# Nanobody mutations at a helical site on a winged helix-turn-helix protein

A tyrosine on a helix, set between aliphatic and charged side chains, was the most distinctive residue of the site. The target was a winged helix-turn-helix domain-containing protein from unclassified Spirochaetota, and the binder was a nanobody (VHH).

Target sequence: MSKAAGEDRVVARIAECAETVAGALGEVGEINILRLSEYLGERSALTYQALGWLAHEGRIRYRQSESQVFVSLTEEEKRKHENDKSKRR

Starting nanobody: EVQLVESGGGLVQAGGSLRLSCAASGSIADFKVVGWYRQAPGKQRVVVASIFGDSFIKYSNSVKGRFTISRDNAKNTVYLQMNSLKPEDTAVYYCWLLRSEDGDYWGQGTQVTVSS

In silico complex, binder last:
């Protein structure tokens, strides 16, 4: 396989991780960003890139409380997540 | 306060299987994540498998395809089926429950030893 496929694979991994993060947030609501990679069993760098991906797409929001930062889906994305679940038996 | 008790660990040859169980002592009224961590000698404790909410499951890459996490809500029990075990799976395995942002709940751990 060519070297160009390797570069596409990095972006594909980020996009895949982003969907994993969105799925987890949809189920649990809000997660401390410092614990997210640990809970997913994923590298922190990949997880932060995935958060940036979701932020750029307007799918997450952050809440800062004292020295901690939490992340959750936007209200629109939460509704989309719940609608997708209810369409599945 | 919920107590978690693991069972099912032991000594097994490479290629073998074990099934771990984690029994919770009471009602788990509000939890975000349930899962299994492991800690090998001299290493950090790391997640092996997690269930987020009702059914969103994530495995670490090192166990994907070999381990299966499940739970039985009626029995307040979480399971880890471990197949195709390798020496690098040798560790103390901990049951873990995250209930709200206020904290983690941990079992005492069960030793899994995989000989070559």
């Amino acid at each position: 396989m060519s070297k160009a496929a390797g570069e596409d694979r990095v972006v594909a991994r980020i996009a895949e991780c982003a969907e994993t993060v969105a799925g987890a947030l949809g189920e649990v609501g809000e997660i401390n960003i410092l614990r997210l990679s640990e809970y997913l069993g994923e590298r922190s760098a990949l997880t932060y890139q995935a958060l940036g991906w979701l932020a750029h797409e307007g799918r997450i929001r952050y809440r800062q409380s004292e020295s901690q930062v939490f992340v959750s889906l936007t209200e629109e994305e939460k509704r989309k997540h719940e609608n997708d679940k209810s369409k599945r038996r | 306060e919920v107590q978690l008790v693991e069972s099912g660990g032991g000594l097994v040859q490479a290629g073998g299987s074990l099934r771990l169980s984690c029994a919770a002592s009471g009602s788990i009224a509000d939890f975000k994540v349930v899962g299994w961590y492991r800690q090998a000698p001299g290493k950090q404790r790391v997640v092996v498998a997690s269930i987020f909410g009702d059914s969103f499951i994530k495995y670490s890459n090192s166990v994907k395809g070999r381990f299966t996490i499940s739970r039985d809500n009626a029995k307040n029990t979480v399971y880890l089926q471990m197949n195709s075990l390798k020496p690098e799976d040798t560790a103390v395995y901990y049951c873990w429950l995250l209930r709200s942002e206020d904290g983690d709940y941990w079992g005492q751990g069960t030793q899994v030893t995989v000989s070559s």

Residues are numbered sequentially along each chain, not by an antibody scheme. The tyrosine, target Y39, initially lay against binder F52 in CDR2 and binder W96 and L98 in CDR3. Each mutant was built from and compared with the current lead, at first the starting nanobody. All structures and effects described here were computed, and none was confirmed by experiment.

## 1. D104N

The CDR3 mutant D104N was a poorer predicted binder than the starting nanobody. Binder D104 had formed a salt bridge with target R35, whereas asparagine only grazed target R35, E38 and Y39. Because the two side chains are similar in size, the missing negative charge was the likely cause.

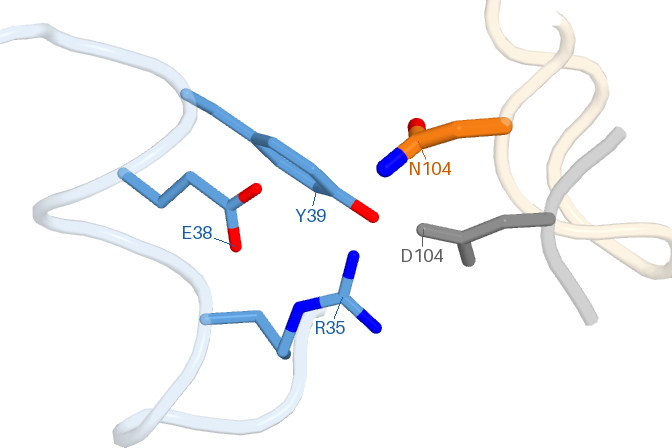
Binder D104N near target R35, E38 and Y39, with the old side chain gray, the new one orange and target residues blue. The close-ups each come from a single predicted structure, whose polar contacts are dashed; a bond that most other predictions lack is treated as absent in the text.

## 2. F56Y/D104N

F56Y/D104N was predicted to bind far worse. In CDR2, binder F56 had rested on target T20, G23, A24 and E27; tyrosine left A24 and hydrogen-bonded to the target E19 backbone. Binder N104 made a hydrogen bond to target E38 in place of the salt bridge, and the nanobody shifted, losing the hydrogen bonds from its Y37 and S50. The decline exceeded that of D104N alone, suggesting an added cost from the hydroxyl.

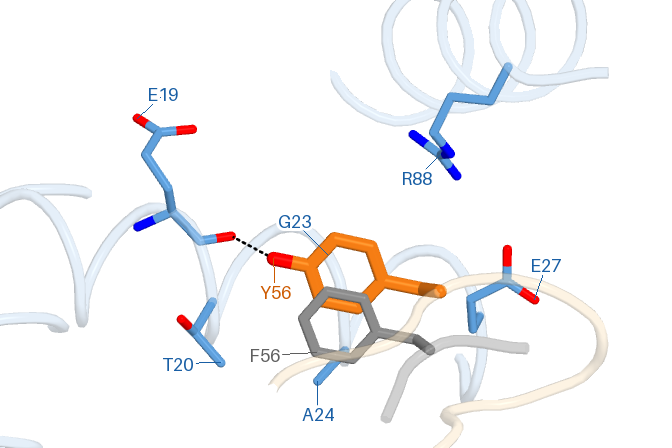
Binder F56Y beside target E19, T20, G23, A24 and E27.

## 3. S50G/F52L

Combining S50G/F52L in CDR2 gave a much poorer predicted binder. Binder S50 had hydrogen-bonded to the target Y39 backbone, and binder F52 had contacted target A24, V28, Y39 and L40. Glycine lacks the hydroxyl and leucine the ring, but the mutant could not be placed reliably, and neither loss could be singled out.

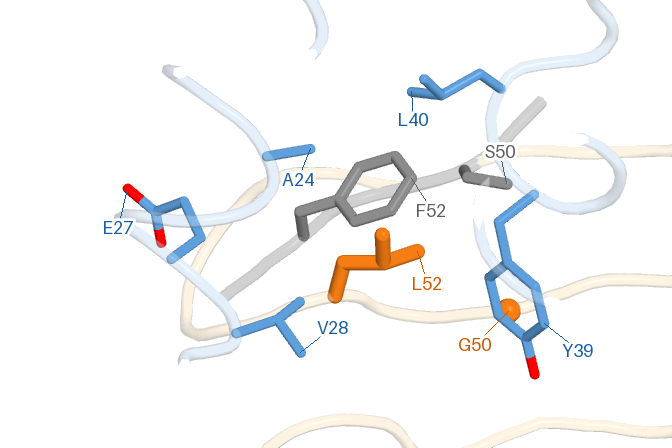
Binder S50G/F52L with target A24, E27, V28, Y39 and L40.

## 4. K32A

With K32A in CDR1, the nanobody was predicted to bind worse. Alanine kept the contact with target V28 but lost the lysine's hydrogen bond to the target E30 backbone. A long, positively charged side chain may have suited this acidic part of the site.

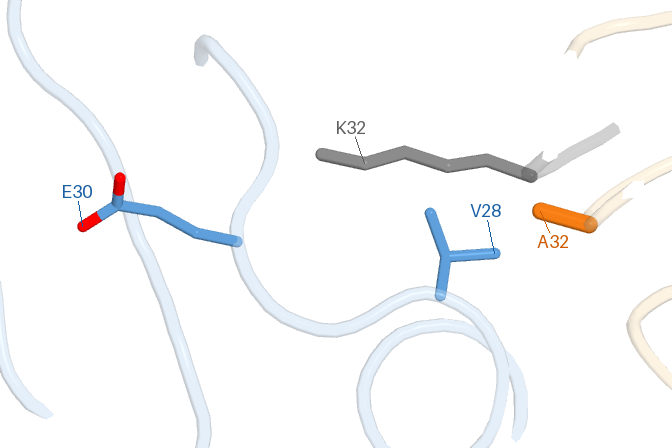
Binder K32A next to target V28 and E30.

## 5. F31V/D104E

F31V/D104E was a better predicted binder and became the current lead. Binder position 31 in CDR1 made no consistent target contact before or after, and binder E104 preserved the salt bridge to target R35. Longer reach or a change in loop shape may have helped, but the contacts did not explain the gain or assign it to either mutation.

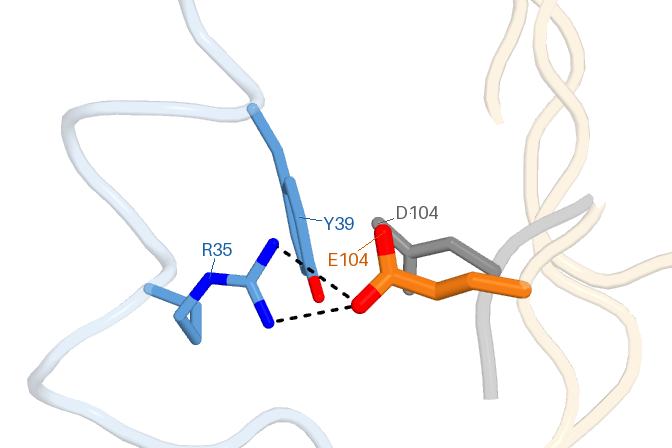
Binder D104E with target R35 and Y39.

## 6. F56L/L98Y

The F56L/L98Y mutant was predicted to bind worse than the current lead. Binder L56 retained target G23 and A24 but no longer reached T20 or E27. In CDR3, binder Y98 added target I31 and R35 to the leucine's contact with Y39. Reduced coverage by binder residue 56 may have outweighed those additions, although the effects were not separated.

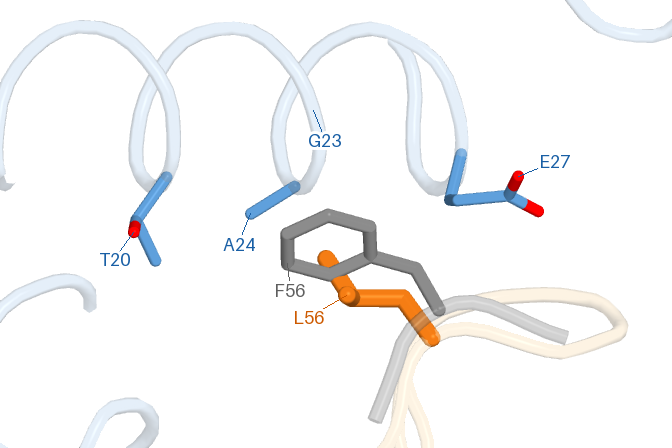
Binder F56L against target T20, G23, A24 and E27.

## 7. L98E

L98E alone produced a far poorer predicted binder. Glutamate formed a salt bridge with target R35 and a hydrogen bond to target Y39, replacing the leucine's packing against that tyrosine. The new bonds probably failed to repay the loss of nonpolar contact and the cost of drawing a carboxylate out of water.

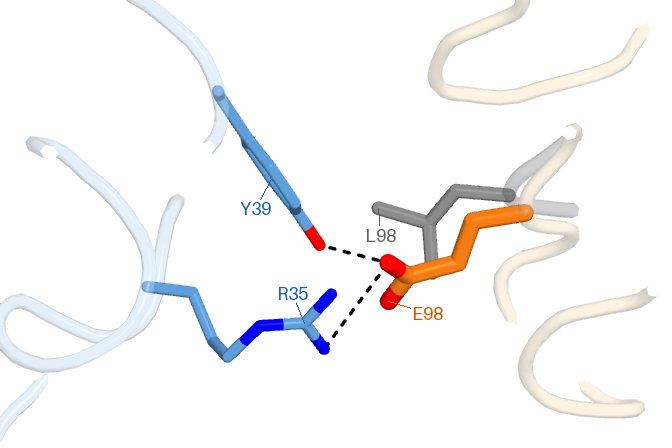
Binder L98E near target R35 and Y39.

## 8. F56N

F56N was predicted to bind much worse. Asparagine hydrogen-bonded to the target G23 backbone and still touched E27, but gave up target T20 and A24. Binder K58 also lost its hydrogen bond to the target L40 backbone. Glycine and alanine leave a helix surface relatively flat, which plausibly favored a broad ring over a small amide.

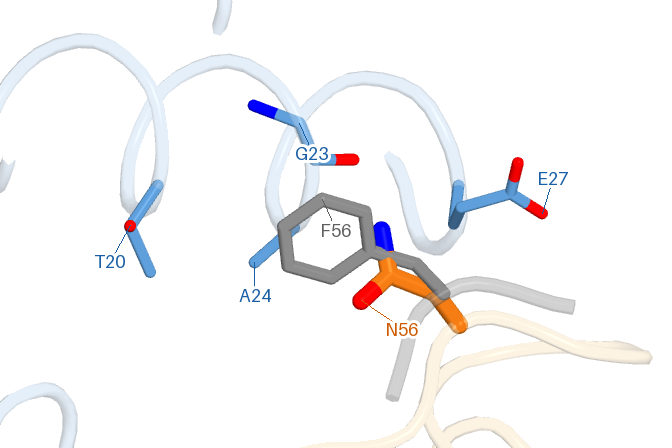
Binder F56N beside target T20, G23, A24 and E27.

## 9. F52M/D54R

The CDR2 pair F52M/D54R yielded a poorer predicted binder. Methionine kept most of the phenylalanine's partners but missed target I31, which the ring reached in the current lead. Binder R54 removed a close approach of negative charges at target E27, yet lost the backbone hydrogen bond to that residue and scarcely met it. Either mutation could have been responsible.

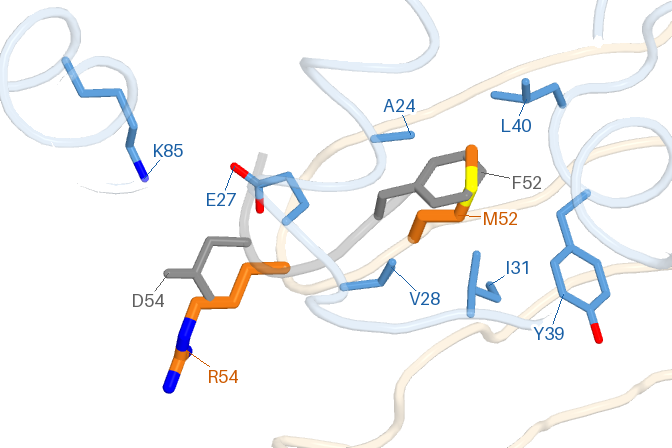
Binder F52M/D54R with target A24, E27, V28, I31, Y39 and L40.

## 10. G53S/E101Q

A nanobody carrying G53S/E101Q was predicted to bind far worse. Binder G53 in CDR2 had brushed target E27 and V28, while binder E101 in CDR3 had lain on target F70, near the like charge of E30. No dependable arrangement of the complex emerged. Easing that repulsion seemed unlikely to harm, so CDR2 may have needed the small, flexible glycine, but this was not tested alone.

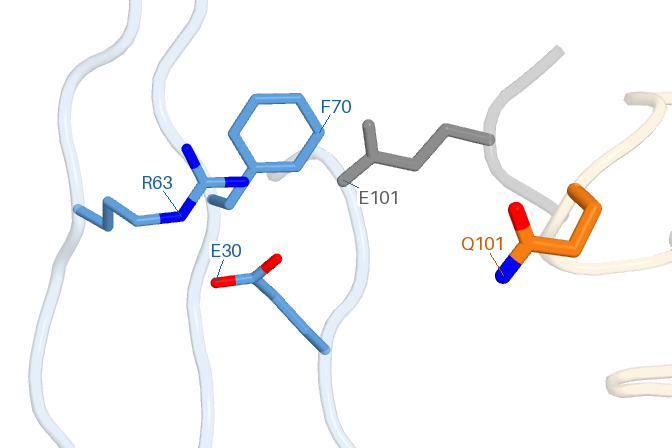
Binder E101Q, overlaid on the current lead's pose, with target E30, R63 and F70.

## 11. F52Y/S55G

F52Y/S55G, both in CDR2, made a much poorer predicted binder. Binder F52 had occupied the hydrophobic patch around target A24, V28 and Y39, whereas binder S55 had only skimmed target E27. The mutant's placement was too uncertain to assign contacts. A hydroxyl in that patch, a looser loop or both could have contributed.

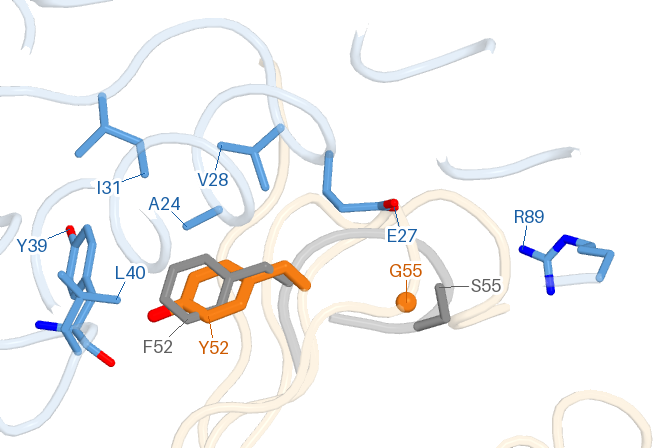
Binder F52Y/S55G, superposed on the current lead's pose, with target A24, E27, V28, I31, Y39 and L40.

## 12. F52I

The single mutant F52I was predicted to bind far worse. Isoleucine held target A24 and Y39 but lost V28, I31 and L40. The nanobody moved, and its framework residue Y37 parted from target E38. Hydrophobicity alone appeared insufficient, as the branched side chain did not span the patch as the ring had.

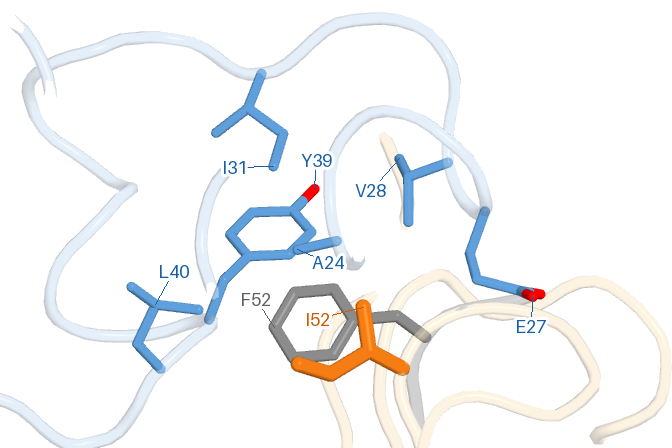
Binder F52I among target A24, E27, V28, I31, Y39 and L40.

## 13. V33L

V33L in CDR1 was predicted to bind better and joined F31V/D104E in the current lead. Valine had made only glancing contact with target V28, while the longer leucine settled against target Y39. Binder F52 also gained contact with target E27. Hydrogen bonds from binder K32, D54 and K58 disappeared, suggesting that the added packing mattered more than they did.

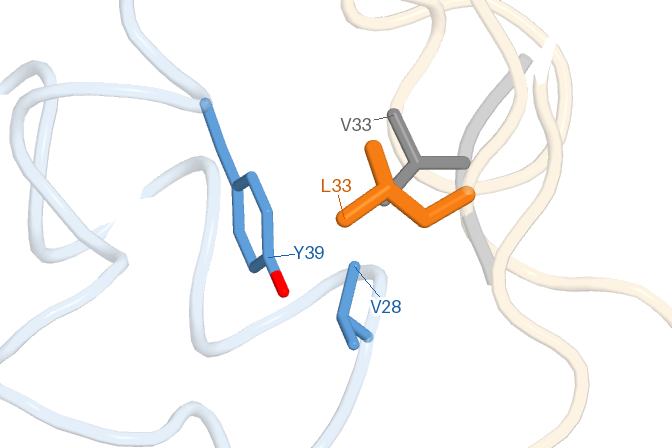
Binder V33L with target V28 and Y39.

## 14. L98P

L98P was a poorer predicted binder than the current lead. Leucine had pressed against target Y39, whereas proline made no lasting target contact. As with L98E, the result was consistent with a benefit from nonpolar packing on the tyrosine, although proline could also have strained the backbone.

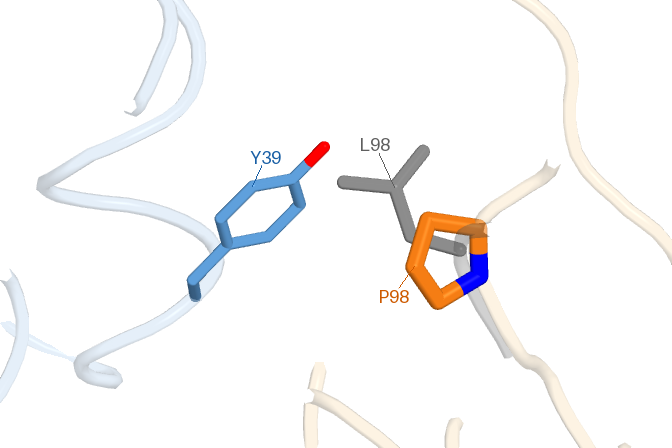
Binder L98P beside target Y39.

## 15. G53A/F56Y

The CDR2 mutant G53A/F56Y was predicted to bind much worse. Binder G53 had lightly touched target E27, and binder F56 had covered target T20, G23, A24 and E27; the new contacts could not be modelled with confidence. Both mutations added bulk, and both echoed earlier unfavorable pairs, but neither was examined alone.

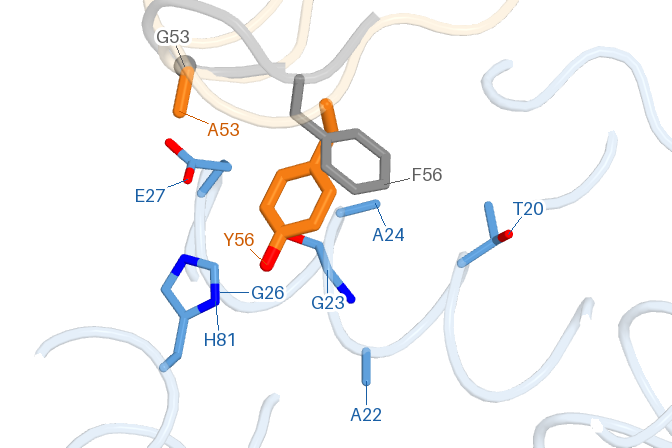
Binder G53A/F56Y, overlaid on the current lead's pose, near target T20, G23, A24 and E27.

## 16. K58R/E101P

K58R/E101P gave a better predicted binder, and both mutations entered the current lead. In CDR2, binder R58 kept the lysine's contacts with target T20 and L40, restored the hydrogen bond to the L40 backbone and added a salt bridge to target E42. Binder E101 had by then lacked a stable contact, whereas proline lay against target E30 and F70. Either set of gains could have accounted for the improvement.

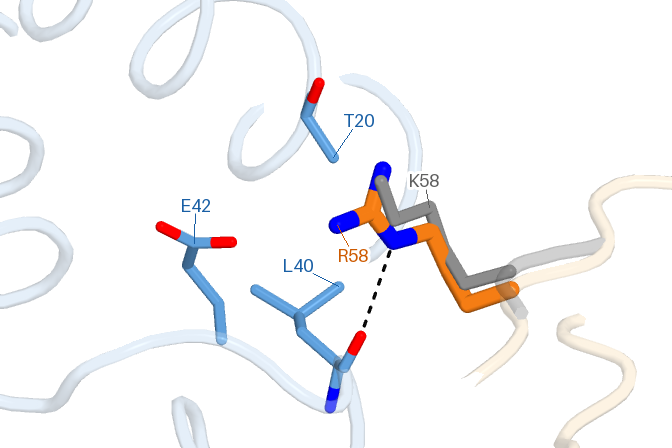
Binder K58R with target T20, L40 and E42.

## 17. D102E

D102E in CDR3 was predicted to bind about as well as the current lead and was not retained. Aspartate had just reached target Q68, while glutamate rested on target F70. This exchange, which preserved the charge, apparently offered little.

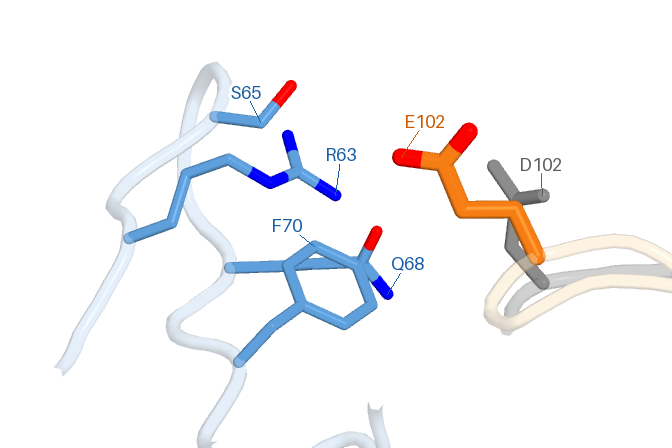
Binder D102E near target R63, S65, Q68 and F70.

## The final design and the target's preferences

The best design carried F31V/V33L/K58R/E101P/D104E. It was predicted to bind far better than the starting nanobody, and its interface was modelled with confidence.

Final nanobody: EVQLVESGGGLVQAGGSLRLSCAASGSIADVKLVGWYRQAPGKQRVVVASIFGDSFIRYSNSVKGRFTISRDNAKNTVYLQMNSLKPEDTAVYYCWLLRSPDGEYWGQGTQVTVSS

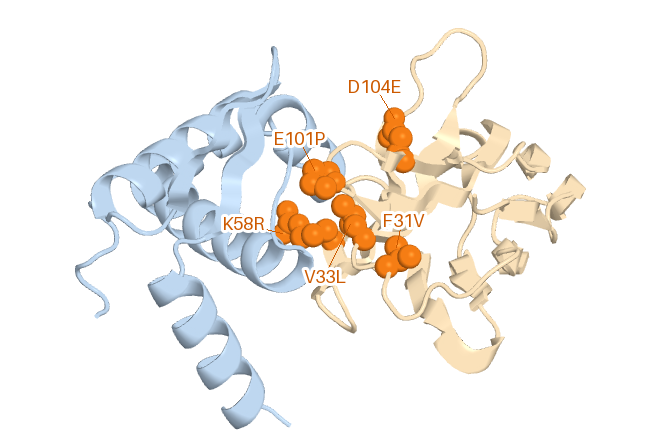
The whole final complex, with the target pale blue, the binder pale orange and side chains that differ from the start as orange spheres.

The predictions favored a hydrophobic center, with binder F52 spanning target A24, V28, Y39 and L40, and binder F56 lying over target G23 and A24. Leucines were preferred at binder positions 33 and 98, where they joined binder W96 around target Y39. Binder Y37 and S50 supplied hydrogen bonds to target E38 and the Y39 backbone, although their separate contributions, like that of W96, were untested.

Around this center, the predictions favored complementary charges: an acid at binder 104 for target R35 and lysine at binder 32 near target V28 and E30. Arginine at binder 58, facing target E42, was favored together with proline at binder 101, against target F70.

They argued against replacing either central phenylalanine, placing an acid or proline at binder 98, or neutralizing binder 104. Enlarging binder G53 also looked unfavorable, on the evidence of paired mutations only. At the center of this site, new polar bonds did not make up for lost nonpolar packing in predicted binding.